Engineer: The target is a mycolyltransferase from Mycobacteriaceae, and the site spans a helix and neighbouring strands and loops. The binder is an antibody Fv.

Target: MLSGAPTTVSAPGVGEVTLDGATAEAYQKAGGEAALGAPTAQPQQIGDGTAVAFTNGTIYSSPSTGAHVVRGEILRAYLAAGGPTGELGFPTGEQTESGGGPTVSGGGWTSPFQNGTVSWVNKGNGVFGATVSAK

Starting design: VH: QVQLQQPGAELVKPGASVKLSCKASGYTFVLGIMNWVKQRPGQGLEWIGNIITALGEIHYNEKFKNKATLTVDTSSSTAYMQLSSLTSDDSAVYYCANRWGRPLYWGQGTLVTVSA VL: DIVMTQAAPSVPVTPGESVSISCRSSKSVVDDNVITLRYWFLQRPGQSPQLLIYRVSNRASGVPDRFSGSGSGTAFTLRISRVEAEDVGVYYCLQEEDFIFTFGAGTKLELK

The two are predicted to dock like this:
Amino acid sequence: MLSGAPTTVSAPGVGEVTLDGATAEAYQKAGGEAALGAPTAQPQQIGDGTAVAFTNGTIYSSPSTGAHVVRGEILRAYLAAGGPTGELGFPTGEQTESGGGPTVSGGGWTSPFQNGTVSWVNKGNGVFGATVSAK
Amino acid sequence: QVQLQQPGAELVKPGASVKLSCKASGYTFVLGIMNWVKQRPGQGLEWIGNIITALGEIHYNEKFKNKATLTVDTSSSTAYMQLSSLTSDDSAVYYCANRWGRPLYWGQGTLVTVSA
Amino acid sequence: DIVMTQAAPSVPVTPGESVSISCRSSKSVVDDNVITLRYWFLQRPGQSPQLLIYRVSNRASGVPDRFSGSGSGTAFTLRISRVEAEDVGVYYCLQEEDFIFTFGAGTKLELK
Repeated sequence: MLSGAPTTVSAPGVGEVTLDGATAEAYQKAGGEAALGAPTAQPQQIGDGTAVAFTNGTIYSSPSTGAHVVRGEILRAYLAAGGPTGELGFPTGEQTESGGGPTVSGGGWTSPFQNGTVSWVNKGNGVFGATVSAK
Repeated sequence: QVQLQQPGAELVKPGASVKLSCKASGYTFVLGIMNWVKQRPGQGLEWIGNIITALGEIHYNEKFKNKATLTVDTSSSTAYMQLSSLTSDDSAVYYCANRWGRPLYWGQGTLVTVSA
Repeated sequence: DIVMTQAAPSVPVTPGESVSISCRSSKSVVDDNVITLRYWFLQRPGQSPQLLIYRVSNRASGVPDRFSGSGSGTAFTLRISRVEAEDVGVYYCLQEEDFIFTFGAGTKLELK
């Protein structure tokens, strides 16, 4: 269990936001404000877990999964599929390159979730699409 | 249980504005996708727009983009829609509807009556 | 822009009959890299819409199993296998694509 200290961030239009230790650690590992921007809302409770939206992504945290960043087109597809209360559940890791990477047809990025994956995949000719695979 | 609470009715004068509220309770929260829908008496359902806080996005049906303004207050789990420059054509029931996970939840609606 | 067409504005029925209500989208759901969600709602007189079916064929909690949904491509269908008096009202289809809602115009189910 990670034990990072809570961190307070001042966010324009939101005020002071306190990130719990796991969320604060994930935020810094992702590159902090330079990478994710500032919070765009106060933290939201989702069962035992939390979500904190930032300019460039959202950090989802639960006791069973830890805190993980979902961003970009994967975040969009994740939310379209119902987000953390949908079939996929909470993220279990960060996005990684898959299928030979984004320059290869069939390659791209994949993010893991409790009950599946969301991928952003090169369909050929540089045209990308989202794929949601729930188990 | 997800519940969306809306005031039952608003009586307003032409030319005025009204701000309608939709308070979420249960697991449905502002990180869901909050939609607003208009229904004139005896008529069908018409989508006004939504707000998606996690993406920082607000989408409007083009028909309503100069009529409606959508906001949220995450601290109170309340979504708002302001309707401006009211005319009799704006008299309708206005629903909020939140997609949170799998199902789509509807509020009970607010009847807005625009009367001189 | 997507257009959702419910061809029948009303369907008269006798209790115990089976009926199908159709909805056609101007855009196919077969575009497999875009998440498209399809719903059916019942609105009884004086009430808010009630979810019946989501994701084409999944029944919402508390909805009797005589309601079923199916479809693919541009068309999807609500079937009510044994209509009861409480099923009277207006049935709307909805397609959500990229968070944008498009409603059908409704089909009124009437006894008799």

Analyst: Every structure and binding change here is a computed prediction, with no lab measurement behind it. Numbering runs sequentially along each chain, without an antibody scheme. Each candidate is compared with the parent, the best design so far.

Engineer: Is VL F99Y bad news for binding?

Analyst: Yes, predicted binding suffers badly. In CDR-L3, F99 rests against R76, L79 and A80 of the target helix. Tyrosine adds only a hydroxyl, which may be hard to bury there, but the complex is too uncertain to show its contacts.

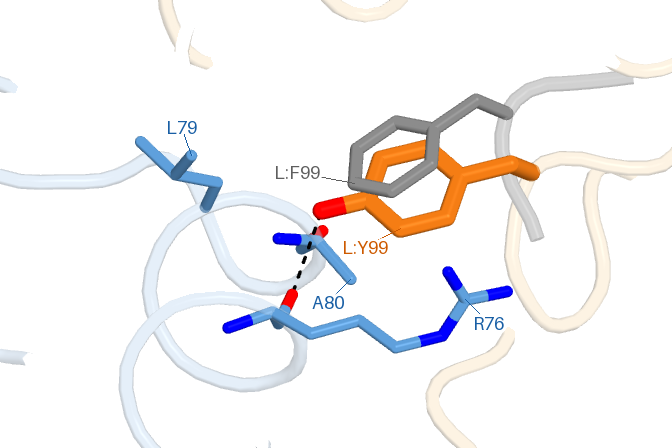
VL F99Y beside target R76, L79 and A80, with the old side chain gray, the new one orange and target residues blue. Dashes in these pictures mark polar contacts in a single prediction; some don't hold up in repeat predictions, and the text doesn't count them.

Engineer: Does VL F99V reduce affinity?

Analyst: Yes, predicted affinity falls sharply, and again the binder cannot be placed reliably. Valine is hydrophobic but probably too short to cover the helix as the ring does.

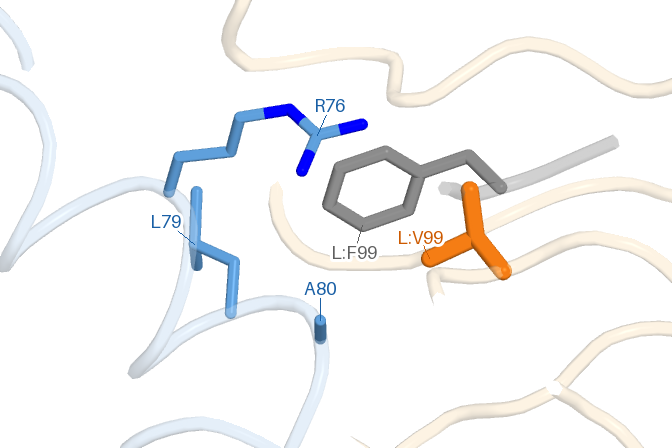
VL F99V with target R76, L79 and A80.

Engineer: True or false: VL F99W makes a weaker binder.

Analyst: True, it is predicted to be far weaker. With no trustworthy arrangement to inspect, I can only infer that the larger ring fits poorly. F99 stays.

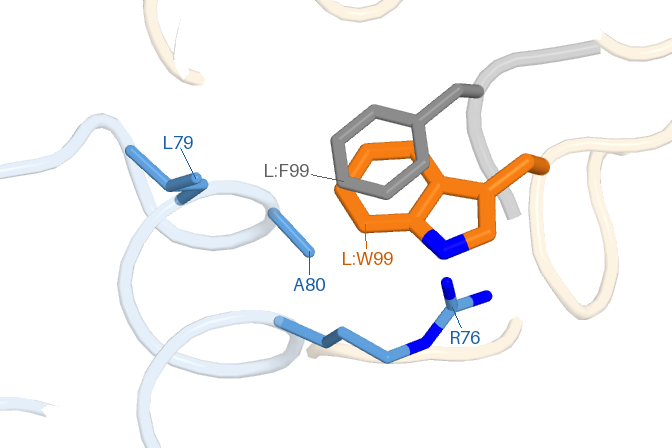
VL F99W with target R76, L79 and A80.

Engineer: Describe the effect of VH A54L.

Analyst: Improvement, as modelled. This CDR-H2 alanine only grazes target L75 and L79, whereas leucine settles against L79. Its longer reach likely buries more hydrophobic surface. The mutation is kept.

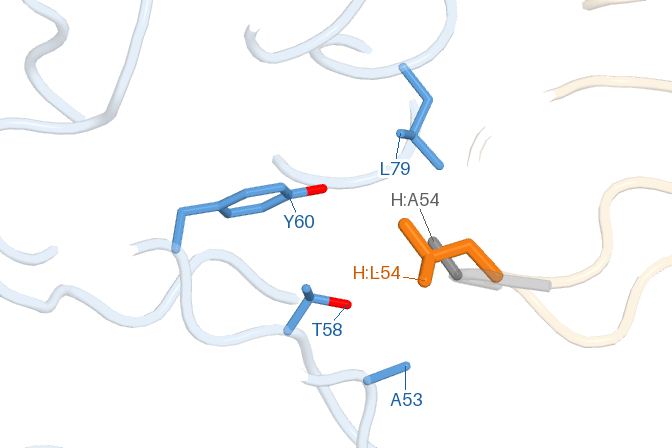
VH A54L with target A53, T58, Y60 and L79.

Engineer: Frankly, is VL V34L bad news?

Analyst: No, good news: predicted binding rises. Valine in CDR-L1 has no lasting contact with the target, while leucine reaches its strand residues V132 and A134, both natural partners for a nonpolar side chain. This joins the parent too.

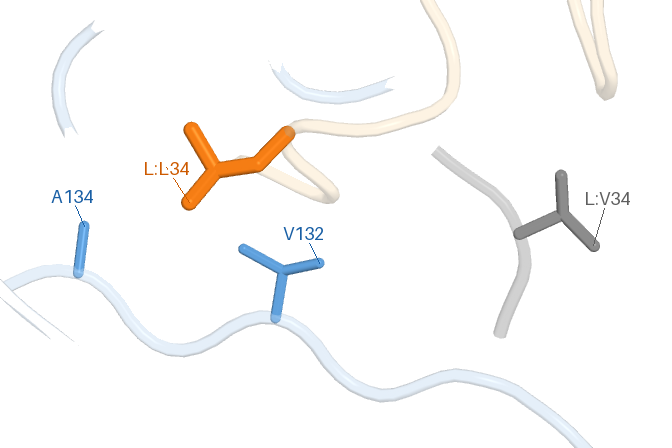
VL V34L with target V132 and A134, the old binder overlaid on the new pose.

Engineer: Does VH E57R lower affinity?

Analyst: Yes, computed affinity drops steeply. The CDR-H2 glutamate lies against target R76 and forms a salt bridge with it. Arginine puts a positive charge beside that positive residue, presumably turning attraction into repulsion. E57 stays.

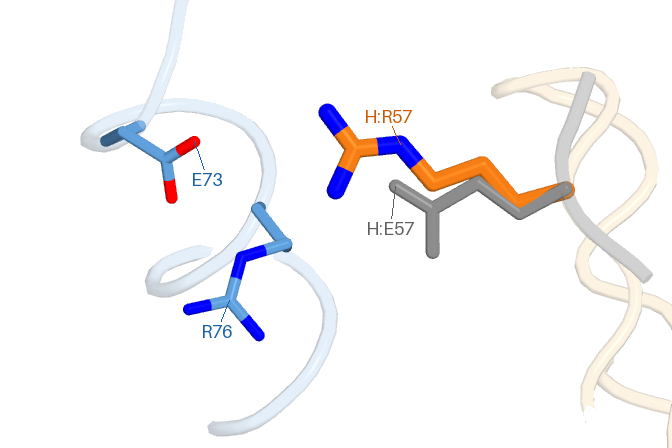
VH E57R with target E73 and R76.

Engineer: True or false: VL L37R+D98N weakens binding.

Analyst: True, by a wide margin in the prediction. VL L37 only brushes target A80; arginine hydrogen-bonds to the backbone of A80 and A81 and leans on A81. Meanwhile, VL D98N trades a salt bridge with target R76 for a hydrogen bond. Elsewhere, VH H59 and R99 lose hydrogen bonds to target R76 and A80, respectively, and VL I35 leaves target A81. Lost charge pairing or crowding could be responsible, but neither mutation can be blamed alone. Both are dropped.

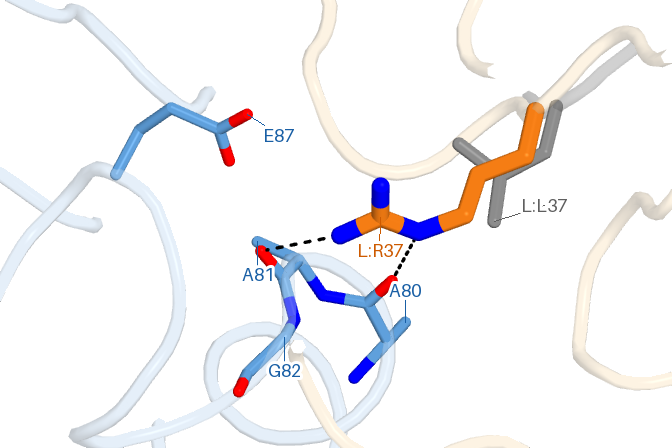
VL L37R with target A80, A81, G82 and E87.

Engineer: A verdict on VH G101A + VL L37V?

Analyst: Decline, in predicted binding. VH G101 in CDR-H3 skims target G82 and T85, and alanine adds only a faint touch on G86. VL V37 loses the leucine's marginal contact with target A80, while VL L34 gains target E87 and loses A134. These small shifts do not clearly explain the result. The parent stands.

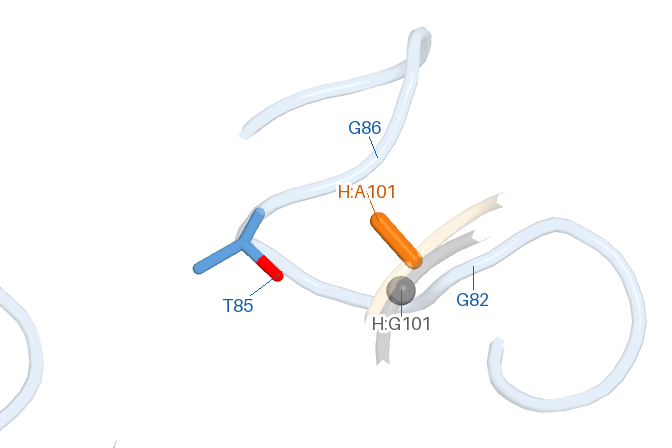
VH G101A with target G82, T85 and G86.

Engineer: Is VH L31F bad news for binding?

Analyst: No, modelled binding improves. Leucine in CDR-H1 contacts target I46, whereas phenylalanine spreads across Q44, A51, V52, A53 and T58. A broad, flat ring seems to suit this strand surface. Its neighbours adjust: VH T28 moves its hydrogen bonding from target Q45 to Q44, and VH V30 shifts from target Q44 to A41. The candidate becomes the parent, despite losing the hydrogen bond from VH H59 to target R76.

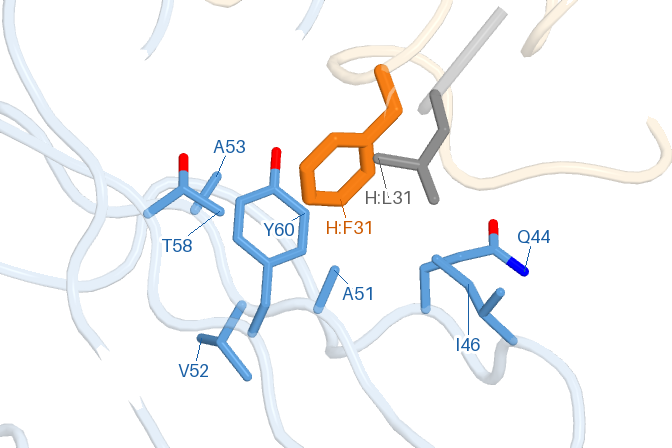
VH L31F with target Q44, I46, A51, V52, A53 and T58.

Engineer: On this parent, does VL F99V reduce affinity?

Analyst: Yes, expected affinity decreases. This time the contacts are readable: valine keeps target A80 but loses R76 and L79, supporting the idea that it is too short. VH T28 and V30 also let go of target Q44 and A41. New packing by VH W100 and R102 on target T85 and E87 apparently cannot compensate, so F99 remains.

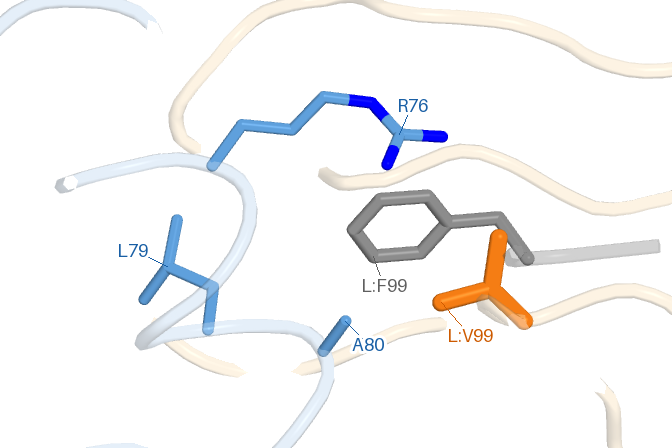
VL F99V with target R76, L79 and A80.

Engineer: True or false: VH E57A + VL I35V makes a weaker binder.

Analyst: True, it is predicted to be weaker. The alanine gives up the salt bridge and packing with target R76. The valine retains target A81 and V132 but misses A80, and VH R102 loses its salt bridge with target E87. Either mutation could contribute, and neither is kept.

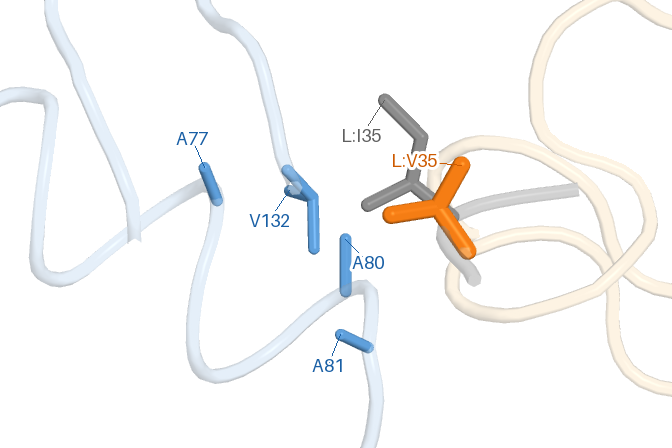
VL I35V with target A77, A80, A81 and V132.

Engineer: What is the consequence of VH L54V?

Analyst: Negligible, as computed. Leucine now touches target A53, L75 and L79, while valine holds only L79. VH W100 gains target I46, as VH T28 loses its hydrogen bonds to target Q44 and VH F31 loses target V52. Reaching L79, which alanine hardly does, may be enough. The parent keeps leucine.

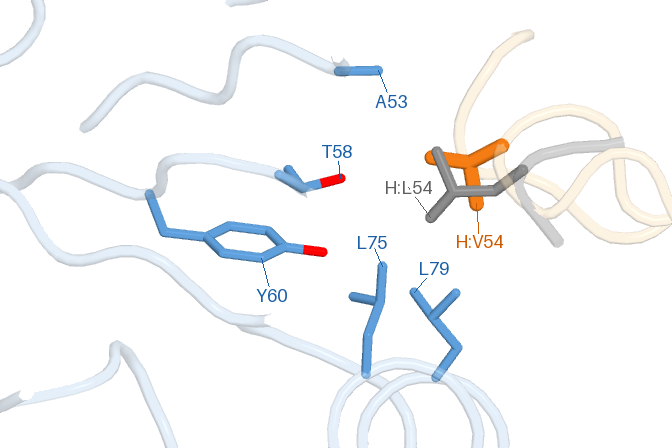
VH L54V with target A53, T58, Y60, L75 and L79.

Engineer: Is VH T28W bad news?

Analyst: No, the prediction is neutral. Tryptophan in CDR-H1 keeps the backbone hydrogen bond to target Q44 but gives up threonine's side-chain bond and packing. VH F31, R99 and W100 also lose contacts with target V52, L79 and Q44, respectively. The contacts do not explain why this costs so little. T28 stays.

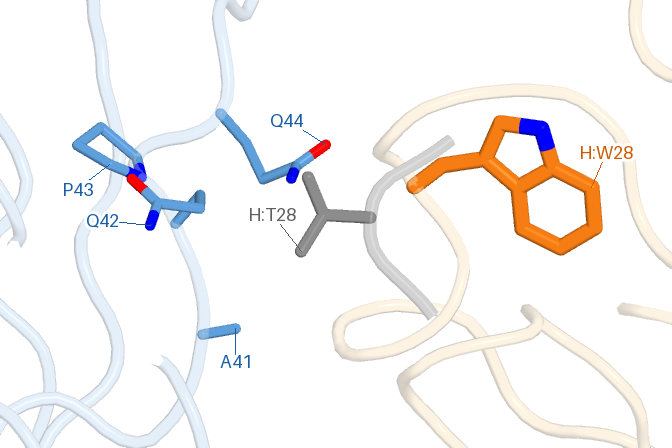
VH T28W with target A41, Q42, P43 and Q44.

Engineer: Does VH R102L + VL I35T reduce affinity?

Analyst: No, predicted affinity increases. The CDR-H3 arginine has a salt bridge with target E87, a hydrogen bond to the A81 backbone, and packing on A81 and G82. Leucine instead lies against target G82 and G86, where the absence of side chains may allow a snug fit. VL T35 touches target A80, A81 and V132, just as isoleucine does. The visible change is in VH, but the credit belongs to the pair, and both are carried forward.

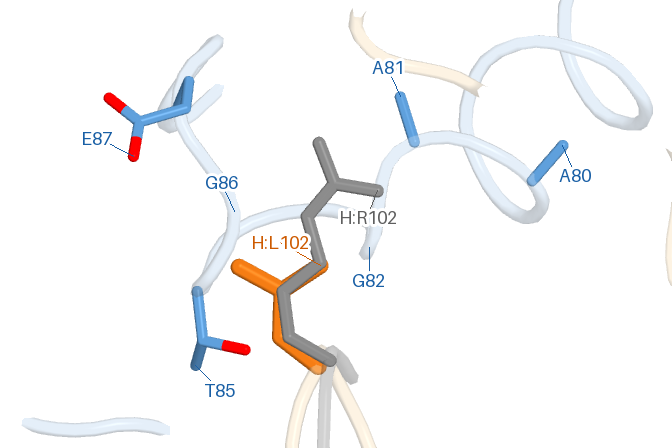
VH R102L with target A80, A81, G82, T85, G86 and E87.

Engineer: True or false: VL T35L weakens binding.

Analyst: False, modelled binding barely shifts. Leucine keeps target A80, A81 and V132 and adds A77 without evident benefit, suggesting that this position accepts several shapes. T35 is retained.

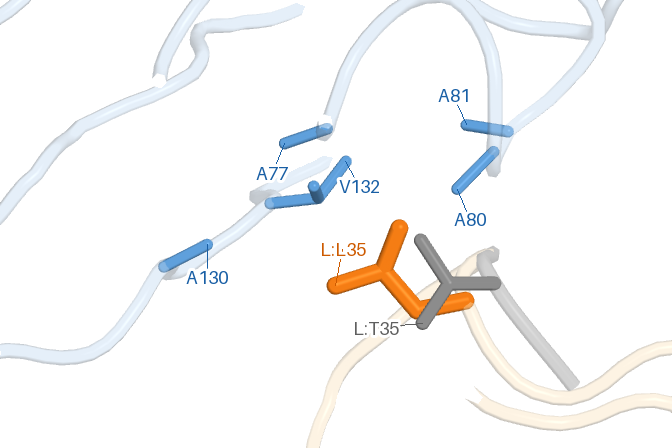
VL T35L with target A77, A80, A81, A130 and V132.

Engineer: Sum up the effect of VH E57Q.

Analyst: Neutral, in the prediction. Glutamine replaces the salt bridge to target R76 with a hydrogen bond, and VH H59 regains its own bond to R76. An uncharged polar partner seems sufficient here, perhaps because VL D98 still supplies a negative charge. E57 stays.

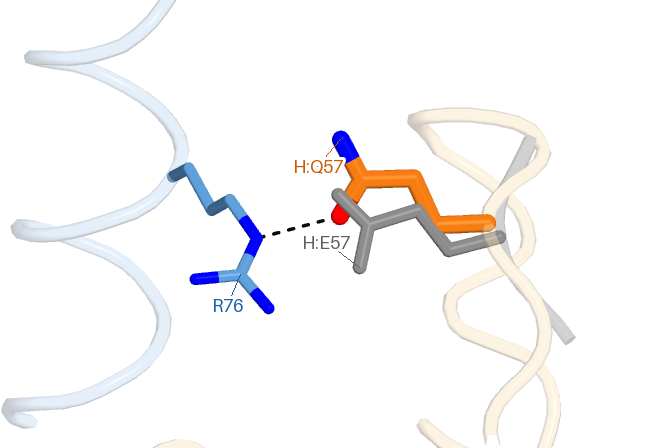
VH E57Q with target R76.

Engineer: Which design is best overall?

Analyst: The one carrying VH L31F+A54L+R102L and VL V34L+I35T. It is predicted to bind far better than the start, with a confidently modelled interface.

Its sequence: VH: QVQLQQPGAELVKPGASVKLSCKASGYTFVFGIMNWVKQRPGQGLEWIGNIITLLGEIHYNEKFKNKATLTVDTSSSTAYMQLSSLTSDDSAVYYCANRWGLPLYWGQGTLVTVSA VL: DIVMTQAAPSVPVTPGESVSISCRSSKSVVDDNLTTLRYWFLQRPGQSPQLLIYRVSNRASGVPDRFSGSGSGTAFTLRISRVEAEDVGVYYCLQEEDFIFTFGAGTKLELK

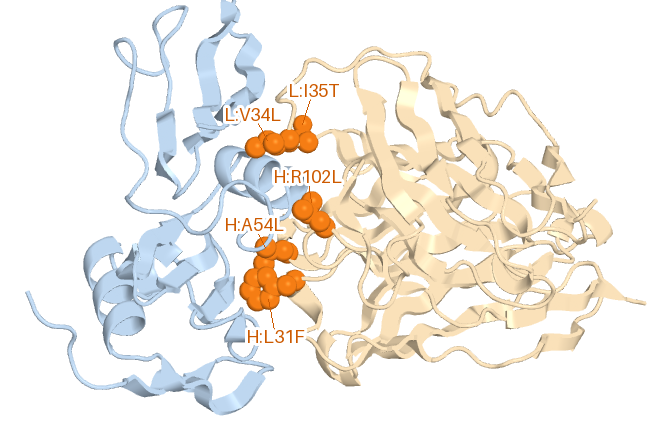
The whole final complex, with the target pale blue, the binder pale orange and side chains that differ from the start as orange spheres.

Engineer: What does this target want from a binder?

Analyst: The predictions favor well-fitted hydrophobic cover on the target helix from L75 to A80: phenylalanine at VL 99, leucine or valine at VH 54, and the unvaried VH L55 alongside. Around that core, they favor phenylalanine at VH 31 on the strands and leucine at VL 34 reaching target V132. Leucine at VH 102, against the target's loop glycines, is favored together with threonine at VL 35, where leucine also serves.

Target R76 is best met by acidic or polar partners: glutamate or glutamine at VH 57, with aspartate retained at VL 98. The predictions argue against a positive charge at VH 57 and against tyrosine, tryptophan or valine at VL 99. They also suggest leaving VL L37 alone, though that evidence comes only from paired mutations.